An arginine just behind the N-terminal methionine marks this site on the target, a HicB family antitoxin of a type II toxin-antitoxin system from Desulfovibrionaceae. The binder is an antibody Fv, with heavy and light chains each numbered sequentially. Every structure and outcome here is computed, with no measured affinity behind it.

Target: MRITIQMTQESDLVWRASALELPEVEARGESPQRAAQKVQALALRRLAERLEGDDFVPVLEDIAFDMPYFEPVAER

Starting design: VH: QVQLQQSGAELSKPGASVKMSCKASGYTLNFPYMHWIKQRPGQGLEWIGYINLYNGKIEYNQNFKDKATLTADKSSSTAYMELSSLTSEDSAVYYCARQNGPELYWGQGTTLTVSS VL: DIQLTQSPSSLAVSAGDNVTMSCKSSQSVLDELLGINYLAWYQQKPGQSPKLLIYWASKRASGVPDRFTGSGSGTDFTLTISRVQVEDLAIYYCHQSLKGYTFGGGTKLEIK

Co-folded model of the target and the binder:
């Protein structure tokens, strides 16, 4: 399973992260790393809830987060 | 918006090797995956593999494991594919494509002609 | 590895017609925990790179007209083009990304 982390800078100190495959999962932080960590934690909790449900789902064998890759911004 | 610029057309002889490039430019908030896809004249699309530009992880389609070698230069945002032991069946257009979530953003393609 | 079979291999229609084409996978492309079908549709016009039309079976990519509709789940998928226009002349490919990355053989759409 792959969860895609999307990232947007809303201001100098505000980063918004979201999980594409889990649209209700989003968070804000003071850095890209902090926003991503919060979204990862929320995504893991949401997946845990789905695994505990009555849904007929296969065993989860692996999980990976695809993190956004930032080009250097120092050239601004 | 990511833009991908692929290297120019190649003319090669059987048994040789060729190395083509794909440079990413523009402001990129992207997933690190660069894919390579083959399209022979009048035929469909075949996935060759990807390279992760962040950590260097590579995955190949099994059919291309002994044909293609993927590399990257992270500092120049450039991916490379080398094709070895060329035959006429390697004559094709080769696309690079950068993954952004569920979407692939395709380069313009590099045409390779292998002639005896 | 997941094989994708498209049908028909080609079709010819008049402008204004509605068309439907099929993509069948040898294995399910549904992630049941996420509820996502990892099935996409690409359009390749003559002399151009492929362009994404539909992702996750049914979501239109940005800028794609609403006459393009994707549907299906699991192993059976359909692309429908309503009121076909001359610029829709292309080859249409389905693509899966659940396990590896696989393209279908394509459906060529011609306008009479």
């Amino acid at each position: 399973m792959r969860i895609t982390i999307q990232m947007t800078q809303e201001s100098d100190l505000v980063w918004r992260a979201s999980a594409l495959e889990l649209p209700e999962v989003e968070a804000r932080g003071e850095s890209p790393q902090r926003a991503a960590q919060k979204v990862q934690a929320l995504a893991l909790r949401r997946l845990a809830e789905r695994l505990e449900g009555d849904d007929f789902v296969p065993v989860l064998e692996d999980i990976a987060f695809d993190m956004p890759y930032f080009e250097p911004v120092a050239e601004r | 918006q990511v833009q991908l610029q692929q290297s120019g057309a190649e003319l090669s002889k059987p048994g040789a090797s060729v190395k083509m490039s794909c440079k990413a430019s523009g402001y990129t908030l992207n997933f690190p995956y660069m894919h390579w896809i083959k399209q022979r004249p009048g035929q469909g699309l075949e996935w060759i593999g990807y390279i992760n530009l962040y950590n260097g992880k590579i995955e190949y389609n099994q059919n291309f494991k002994d044909k293609a070698t993927l590399t990257a230069d992270k500092s120049s945002s450039t991916a490379y594919m080398e094709l070895s032991s060329l035959t006429s069946e390697d004559s094709a257009v080769y696309y690079c494509a950068r993954q952004n979530g569920p979407e692939l953003y395709w380069g313009q393609g590099t045409t390779l002609t292998v002639s005896s | 590895d997941i094989q994708l079979t498209q049908s028909p291999s080609s079709l010819a229609v008049s402008a204004g017609d509605n068309v439907t084409m099929s993509c069948k996978s040898s294995q399910s492309v549904l992630d049941e925990l996420l509820g996502i079908n990892y099935l996409a549709w690409y359009q390749q016009k003559p002399g151009q790179s492929p362009k994404l039309l539909i992702y996750w079976a049914s979501k239109r990519a940005s800028g794609v007209p609403d006459r393009f509709t994707g549907s299906g789940s699991g192993t059976d998928f359909t692309l429908t083009i309503s009121r076909v226009q001359v610029e829709d002349l292309a080859i249409y490919y389905c693509h899966q990304s659940l396990k590896g990355y696989t393209f279908g053989g394509g459906t060529k759409l011609e306008i009479k």

In the starting model, light Leu33 and Leu34 lie among nonpolar target residues around Met1, and light Tyr101 hydrogen-bonds to target Arg2. Heavy Phe31 and Tyr33 meet the strands bearing target Thr4 and Asp66. Each candidate is made from the running best and compared with it.

## Candidate 1

Heavy Gly101 to Pro is predicted to be tolerated. Glycine only grazes target Thr4 and Leu20, whereas the proline ring rests against Thr4, and heavy Phe31 gains contact with target Met67 and Pro68. The extra contact brings no clear benefit, and the starting design stays the running best.

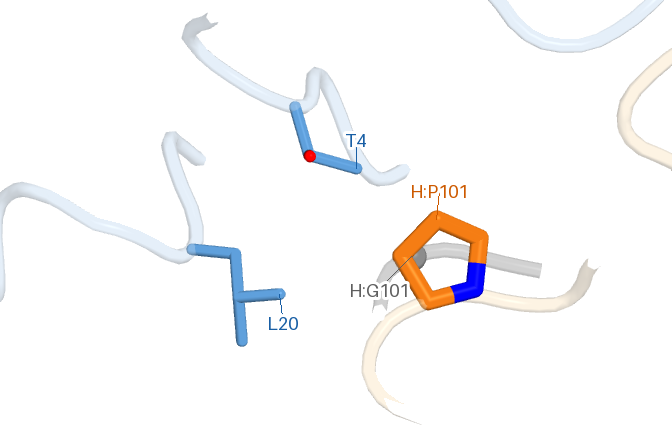
Heavy Gly101 to Pro is shown near target Thr4 and Leu20, with the old side chain gray, the new one orange and target residues blue. These views use one predicted model apiece and draw its polar contacts as dashes; the text follows the consensus of the predictions, so the two can differ.

## Candidate 2

Heavy Tyr27 to His, light Tyr38 to Phe and light Tyr101 to Lys together score far below the running best. The first two tyrosines have only marginal contacts, but light Tyr101 bonds to target Arg2, where lysine could set like charges together. That remains a guess, since the variant cannot be placed reliably.

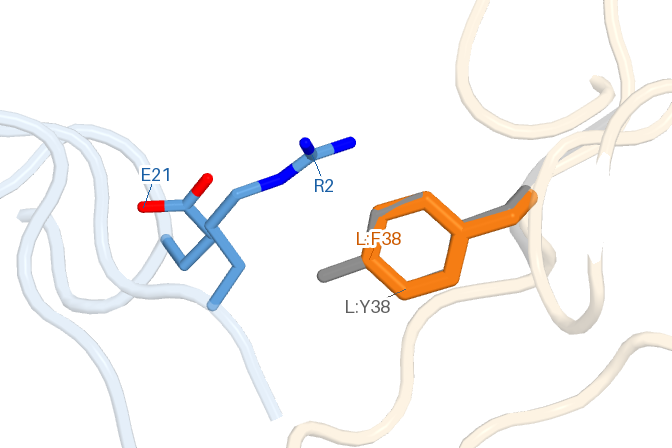
Light Tyr38 to Phe, laid onto the earlier pose, is shown with target Arg2 and Glu21.

## Candidate 3

Pairing heavy Gly101 to Ala with light Leu34 to Ala is predicted to be damaging. No dependable pose emerges. Leucine fills the space among target Met1, Ile3, Glu21 and Leu22, which a methyl group would leave partly empty. Since heavy position 101 accepts proline, the light substitution is the likelier cause.

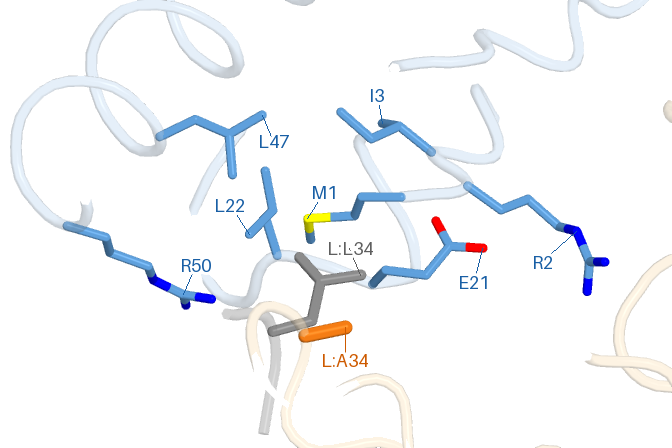
Light Leu34 to Ala is shown among target Met1, Ile3, Glu21 and Leu22.

## Candidate 4

Heavy Tyr27 to Asp, Asn30 to Lys and Phe31 to Lys score far below the running best. The binding mode becomes uncertain. Two rings give way to charges, including the one against target Thr4 and Asp66, and the largely uncharged stretch from target Met67 to Tyr69 may suit lysines poorly.

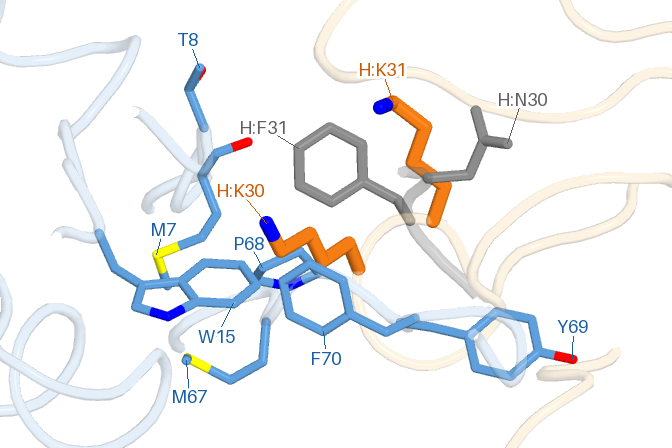
Heavy Asn30 to Lys and Phe31 to Lys, laid onto the earlier pose, are shown near target Met67, Pro68 and Tyr69.

## Candidate 5

Heavy Gln99 to Glu, heavy Asn100 to Ile and light Asp31 to Glu are jointly predicted to be advantageous. Where glutamine brushes target Arg2, glutamate forms a salt bridge. Light Glu31, a methylene longer than aspartate, settles against target Met1, while heavy position 100 has no lasting contact before or after. Charge pairing and reach are both plausible contributors, and all three substitutions enter the running best.

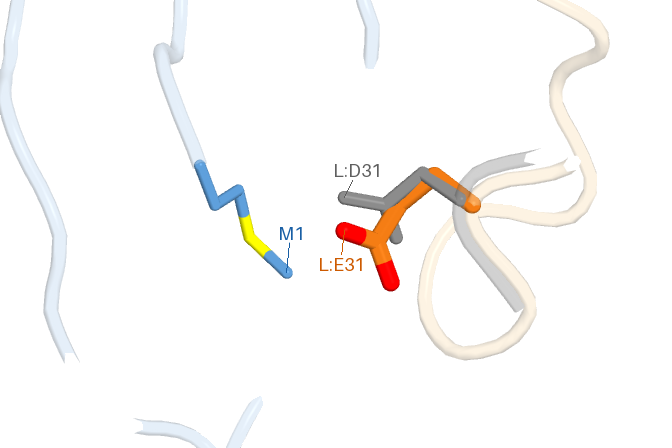
Light Asp31 to Glu is shown beside target Met1.

## Candidate 6

With heavy Tyr33 to Asn and light Leu33 to Ser, the design scores far below the running best. Asparagine loses the tyrosine's hydrogen bond and packing with target Asp66. Serine keeps a backbone hydrogen bond to target Arg50 but gives up leucine's packing with it and with Met1, Leu47, Leu51 and Leu60. Small gains elsewhere apparently cannot compensate.

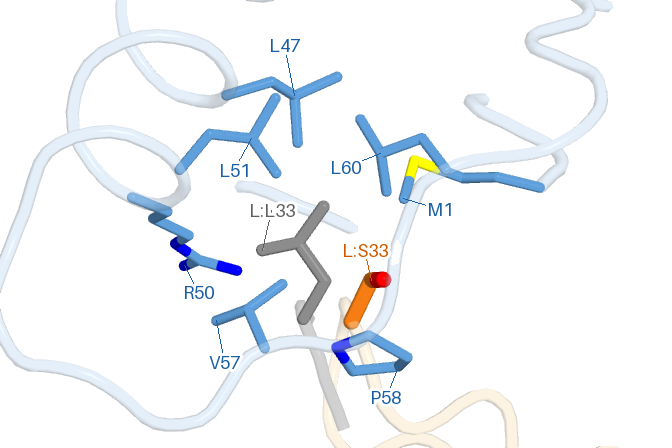
Light Leu33 to Ser is shown among target Met1, Leu47, Arg50, Leu51 and Leu60.

## Candidate 7

Heavy Thr28 to Asn is predicted to be neutral. Neither small polar residue holds a contact with the target, which probably explains the indifference. Threonine stays.

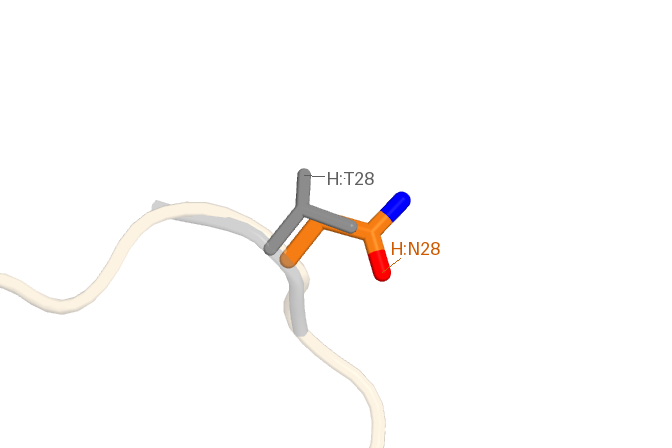
Heavy Thr28 to Asn is shown, with no target residue close enough to draw.

## Candidate 8

Light Glu32 to Trp with light Leu33 to Met scores below the running best. Tryptophan keeps the contact with target Pro58 and adds Asp54. Methionine retains most of leucine's neighbours but loses target Leu60, and light Leu34 slips off target Ile3. An unbranched chain may fill this pocket less well, though the tryptophan could also be responsible.

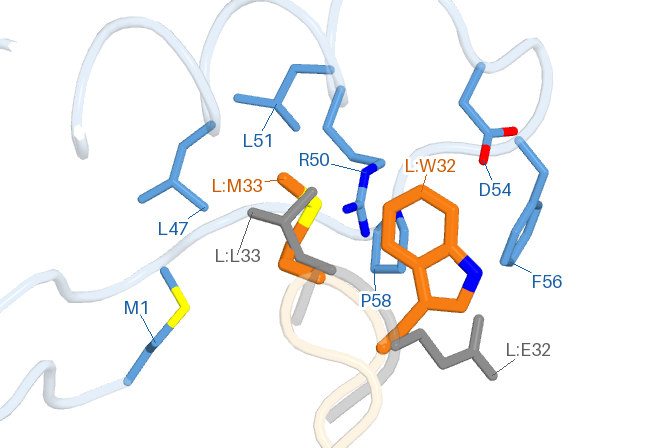
Light Glu32 to Trp and Leu33 to Met are shown with target Met1, Leu51, Asp54 and Pro58.

## Candidate 9

Light Glu31 to Gln and Glu32 to Ile are predicted to be tolerated. The new residues lie against target Met1 and Pro58 as the glutamates do, suggesting that neither charge is essential. Light Leu34 again loses target Ile3, so that loss need not be costly. The running best keeps both glutamates.

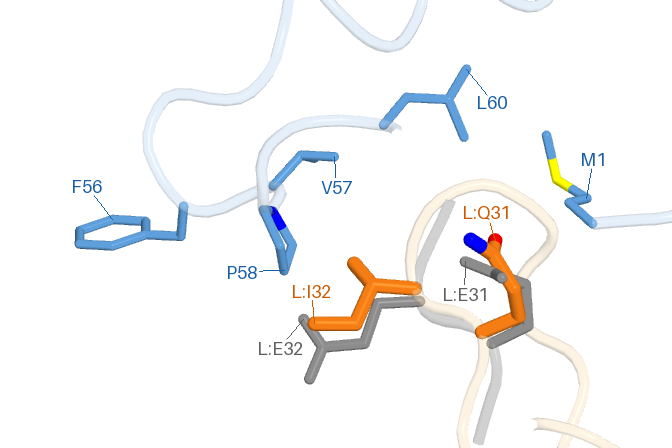
Light Glu31 to Gln and Glu32 to Ile are shown near target Met1 and Pro58.

## Candidate 10

Light Leu34 to Phe plus light Tyr101 to His is predicted to be severely damaging. The model finds no convincing placement. A rigid ring may crowd leucine's niche beside target Ile3 and Leu22, and histidine may fall short of target Arg2, but their shares cannot be separated.

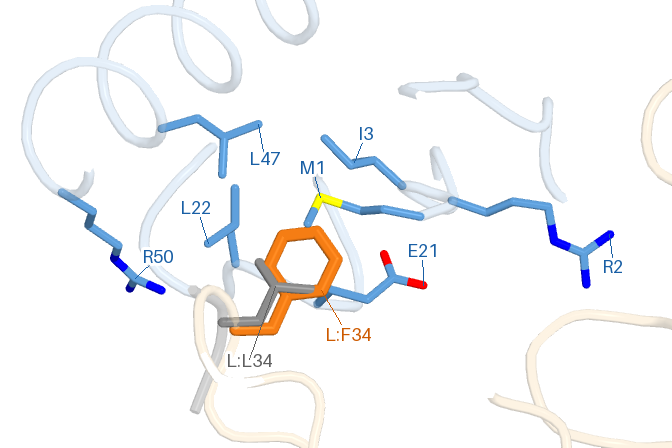
Light Leu34 to Phe is shown among target Met1, Ile3, Glu21 and Leu22.

## Candidate 11

Heavy Phe31 to Tyr scores above the running best and is carried forward. The ring exchanges contact with target Thr4 for Pro68, and the residue now hydrogen-bonds to the backbone of target Ile5. Heavy Thr28 and Ser77 also gain bonds to target Glu71, and heavy Leu29 meets target Met7. The added hydroxyl is the only change, and it probably helps seat the loop along the strand.

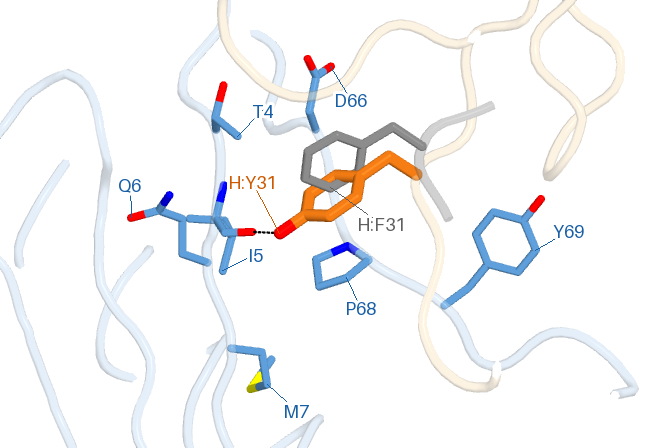
Heavy Phe31 to Tyr is shown with target Thr4, Ile5 and Pro68.

## Candidate 12

Heavy Arg98 to Ser, light Leu33 to Trp and light Tyr38 to Thr are predicted to be damaging as a set. Serine and threonine lose faint contacts, the former with target Tyr69 and the latter with Arg2 and Glu21. Tryptophan keeps all of leucine's partners, yet light Leu34 loses target Ile3 and heavy Leu29 loses target Met7. Extra bulk may shift the fit, but the contacts give no firm explanation.

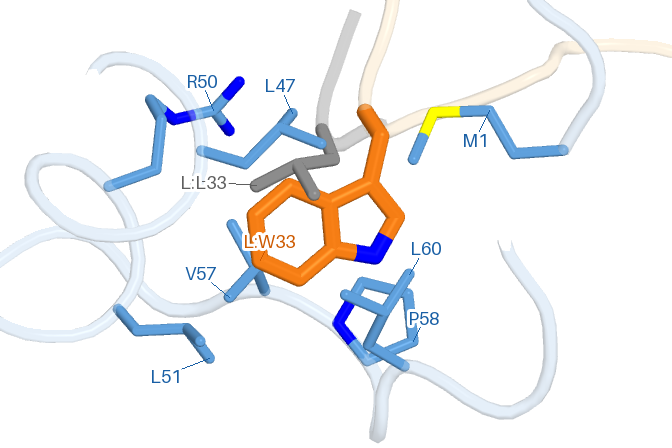
Light Leu33 to Trp is shown among target Met1, Leu47, Arg50, Leu51, Val57 and Leu60.

## Candidate 13

The combination of heavy Glu99 to Ala, light Glu31 to Lys and light Leu33 to Phe scores far below the running best. Alanine removes the salt bridge to target Arg2, and lysine leaves target Met1. Phenylalanine preserves leucine's contacts, although light Leu34 loses target Leu22. The fall is consistent with the glutamate contacts mattering, without isolating either.

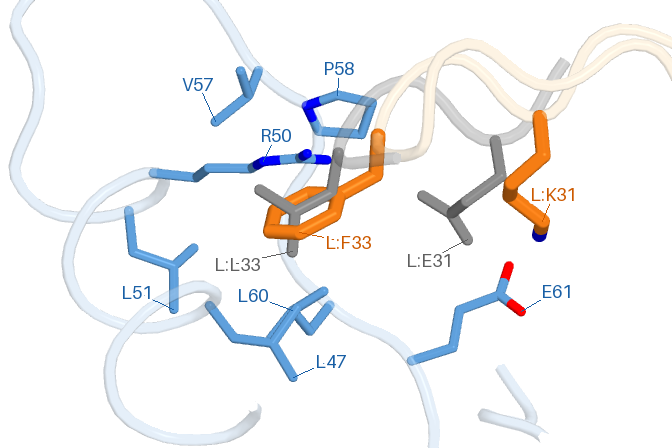
Light Leu33 to Phe and Glu31 to Lys are shown near target Arg50, Leu51, Leu60 and Glu61.

## Candidate 14

Heavy Tyr31 to Asn is predicted to be damaging. Asparagine touches target Asp66 but loses the bond to Ile5 and the contact with Pro68. Heavy Thr28, Asn30 and Tyr33 lose contacts too. Polarity alone seems insufficient here without the ring's reach and surface.

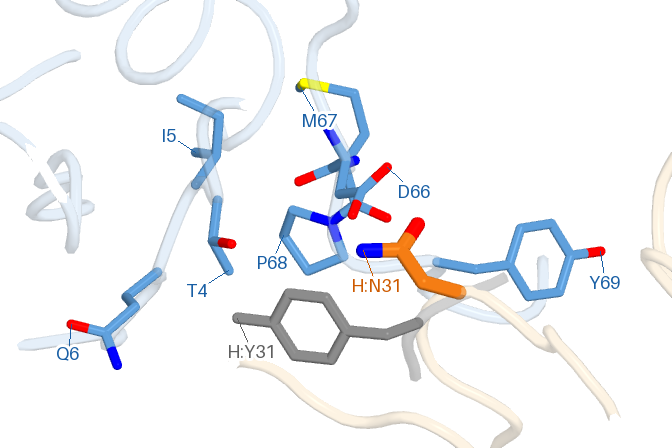
Heavy Tyr31 to Asn is shown with target Ile5, Asp66 and Pro68.

## Candidate 15

Light Glu31 to Tyr and Glu32 to Met score below the running best. Target Met1 and Pro58 remain their partners, so the contacts do not account for the drop. Lost charge is a weak explanation, given that glutamine and isoleucine are tolerated.

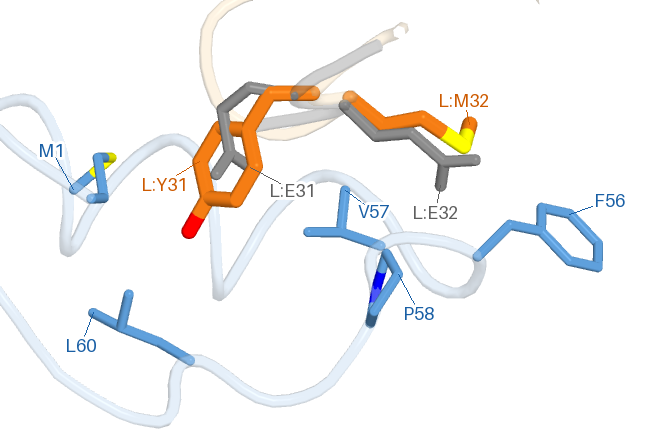
Light Glu31 to Tyr and Glu32 to Met are shown near target Met1 and Pro58.

## Candidate 16

Heavy Tyr31 to Phe alongside light Glu31 to Ser is predicted to be strongly damaging. Phenylalanine returns to target Thr4, giving up Ile5 and Pro68, and heavy Thr28 and Leu29 lose contacts as well. Serine appears too short to reach target Met1. Undoing the gain of candidate 11 probably explains part of the fall, and serine may add to it.

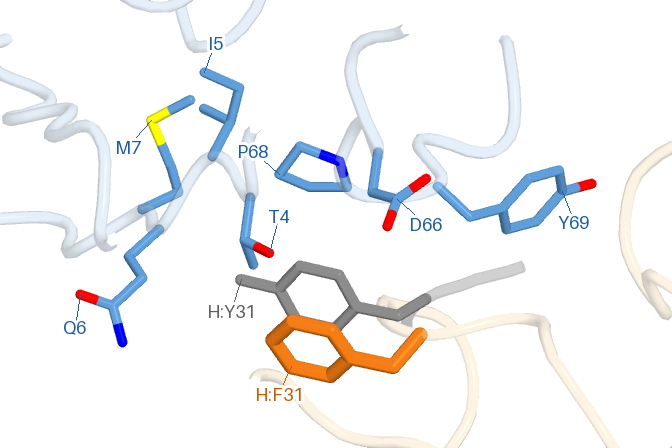
Heavy Tyr31 to Phe is shown with target Thr4, Ile5 and Pro68.

## Candidate 17

Heavy Asn52 to Tyr with light Gly35 to Asp scores above the running best, and both are kept. Unlike asparagine, tyrosine reaches the backbone of target Met67 and hydrogen-bonds to it. Light position 35 stays out of steady contact. The first heavy loop also resettles: its Tyr27 meets target Val73, and its Leu29 and Asn30 bond to target Tyr69 and Ile5, while its contacts with target Met7, Phe70 and Glu71 lapse. Tyrosine is the more evident contributor, though neither substitution is tested alone.

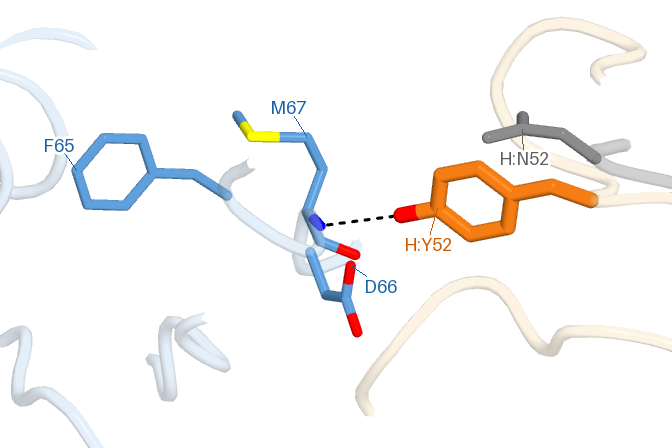
Heavy Asn52 to Tyr is shown with target Phe65, Asp66 and Met67.

## What the predictions favor

Candidate 17 is the overall best, scoring far above the start with a confidently modelled interface. It carries heavy Tyr31, Tyr52, Glu99 and Ile100, and light Glu31 and Asp35.

Final design: VH: QVQLQQSGAELSKPGASVKMSCKASGYTLNYPYMHWIKQRPGQGLEWIGYIYLYNGKIEYNQNFKDKATLTADKSSSTAYMELSSLTSEDSAVYYCAREIGPELYWGQGTTLTVSS VL: DIQLTQSPSSLAVSAGDNVTMSCKSSQSVLEELLDINYLAWYQQKPGQSPKLLIYWASKRASGVPDRFTGSGSGTDFTLTISRVQVEDLAIYYCHQSLKGYTFGGGTKLEIK

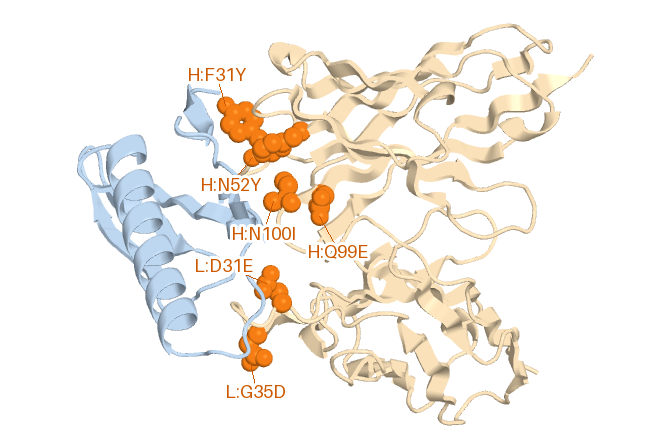
The final complex is shown with the target pale blue, the binder pale orange and side chains that differ from the start as orange spheres.

On the heavy chain, the predictions favor tyrosines along the target's strands and adjoining loop. Tyr31 has the clearest support, outscoring both phenylalanine and asparagine. In the final model it lies against target Met67, Pro68 and Tyr69, while heavy Asn30 bonds to the backbone of target Ile5. Heavy Tyr33 bonds to target Asp66, and heavy Tyr52 to the backbone of target Met67.

Target Arg2 appears to want acidic and hydrogen-bonding partners, supplied by heavy Glu99 and light Tyr101. The nonpolar patch around target Met1, Leu22, Leu51 and Leu60 is best served by leucines at light 33 and 34. Light 31 suits glutamate or glutamine against target Met1, and light 32 accepts glutamate or isoleucine against target Pro58.

The predictions argue against shrinking or enlarging those leucines, removing the partners of target Arg2, or loading the first heavy loop with charges, although these warnings all rest on combined substitutions.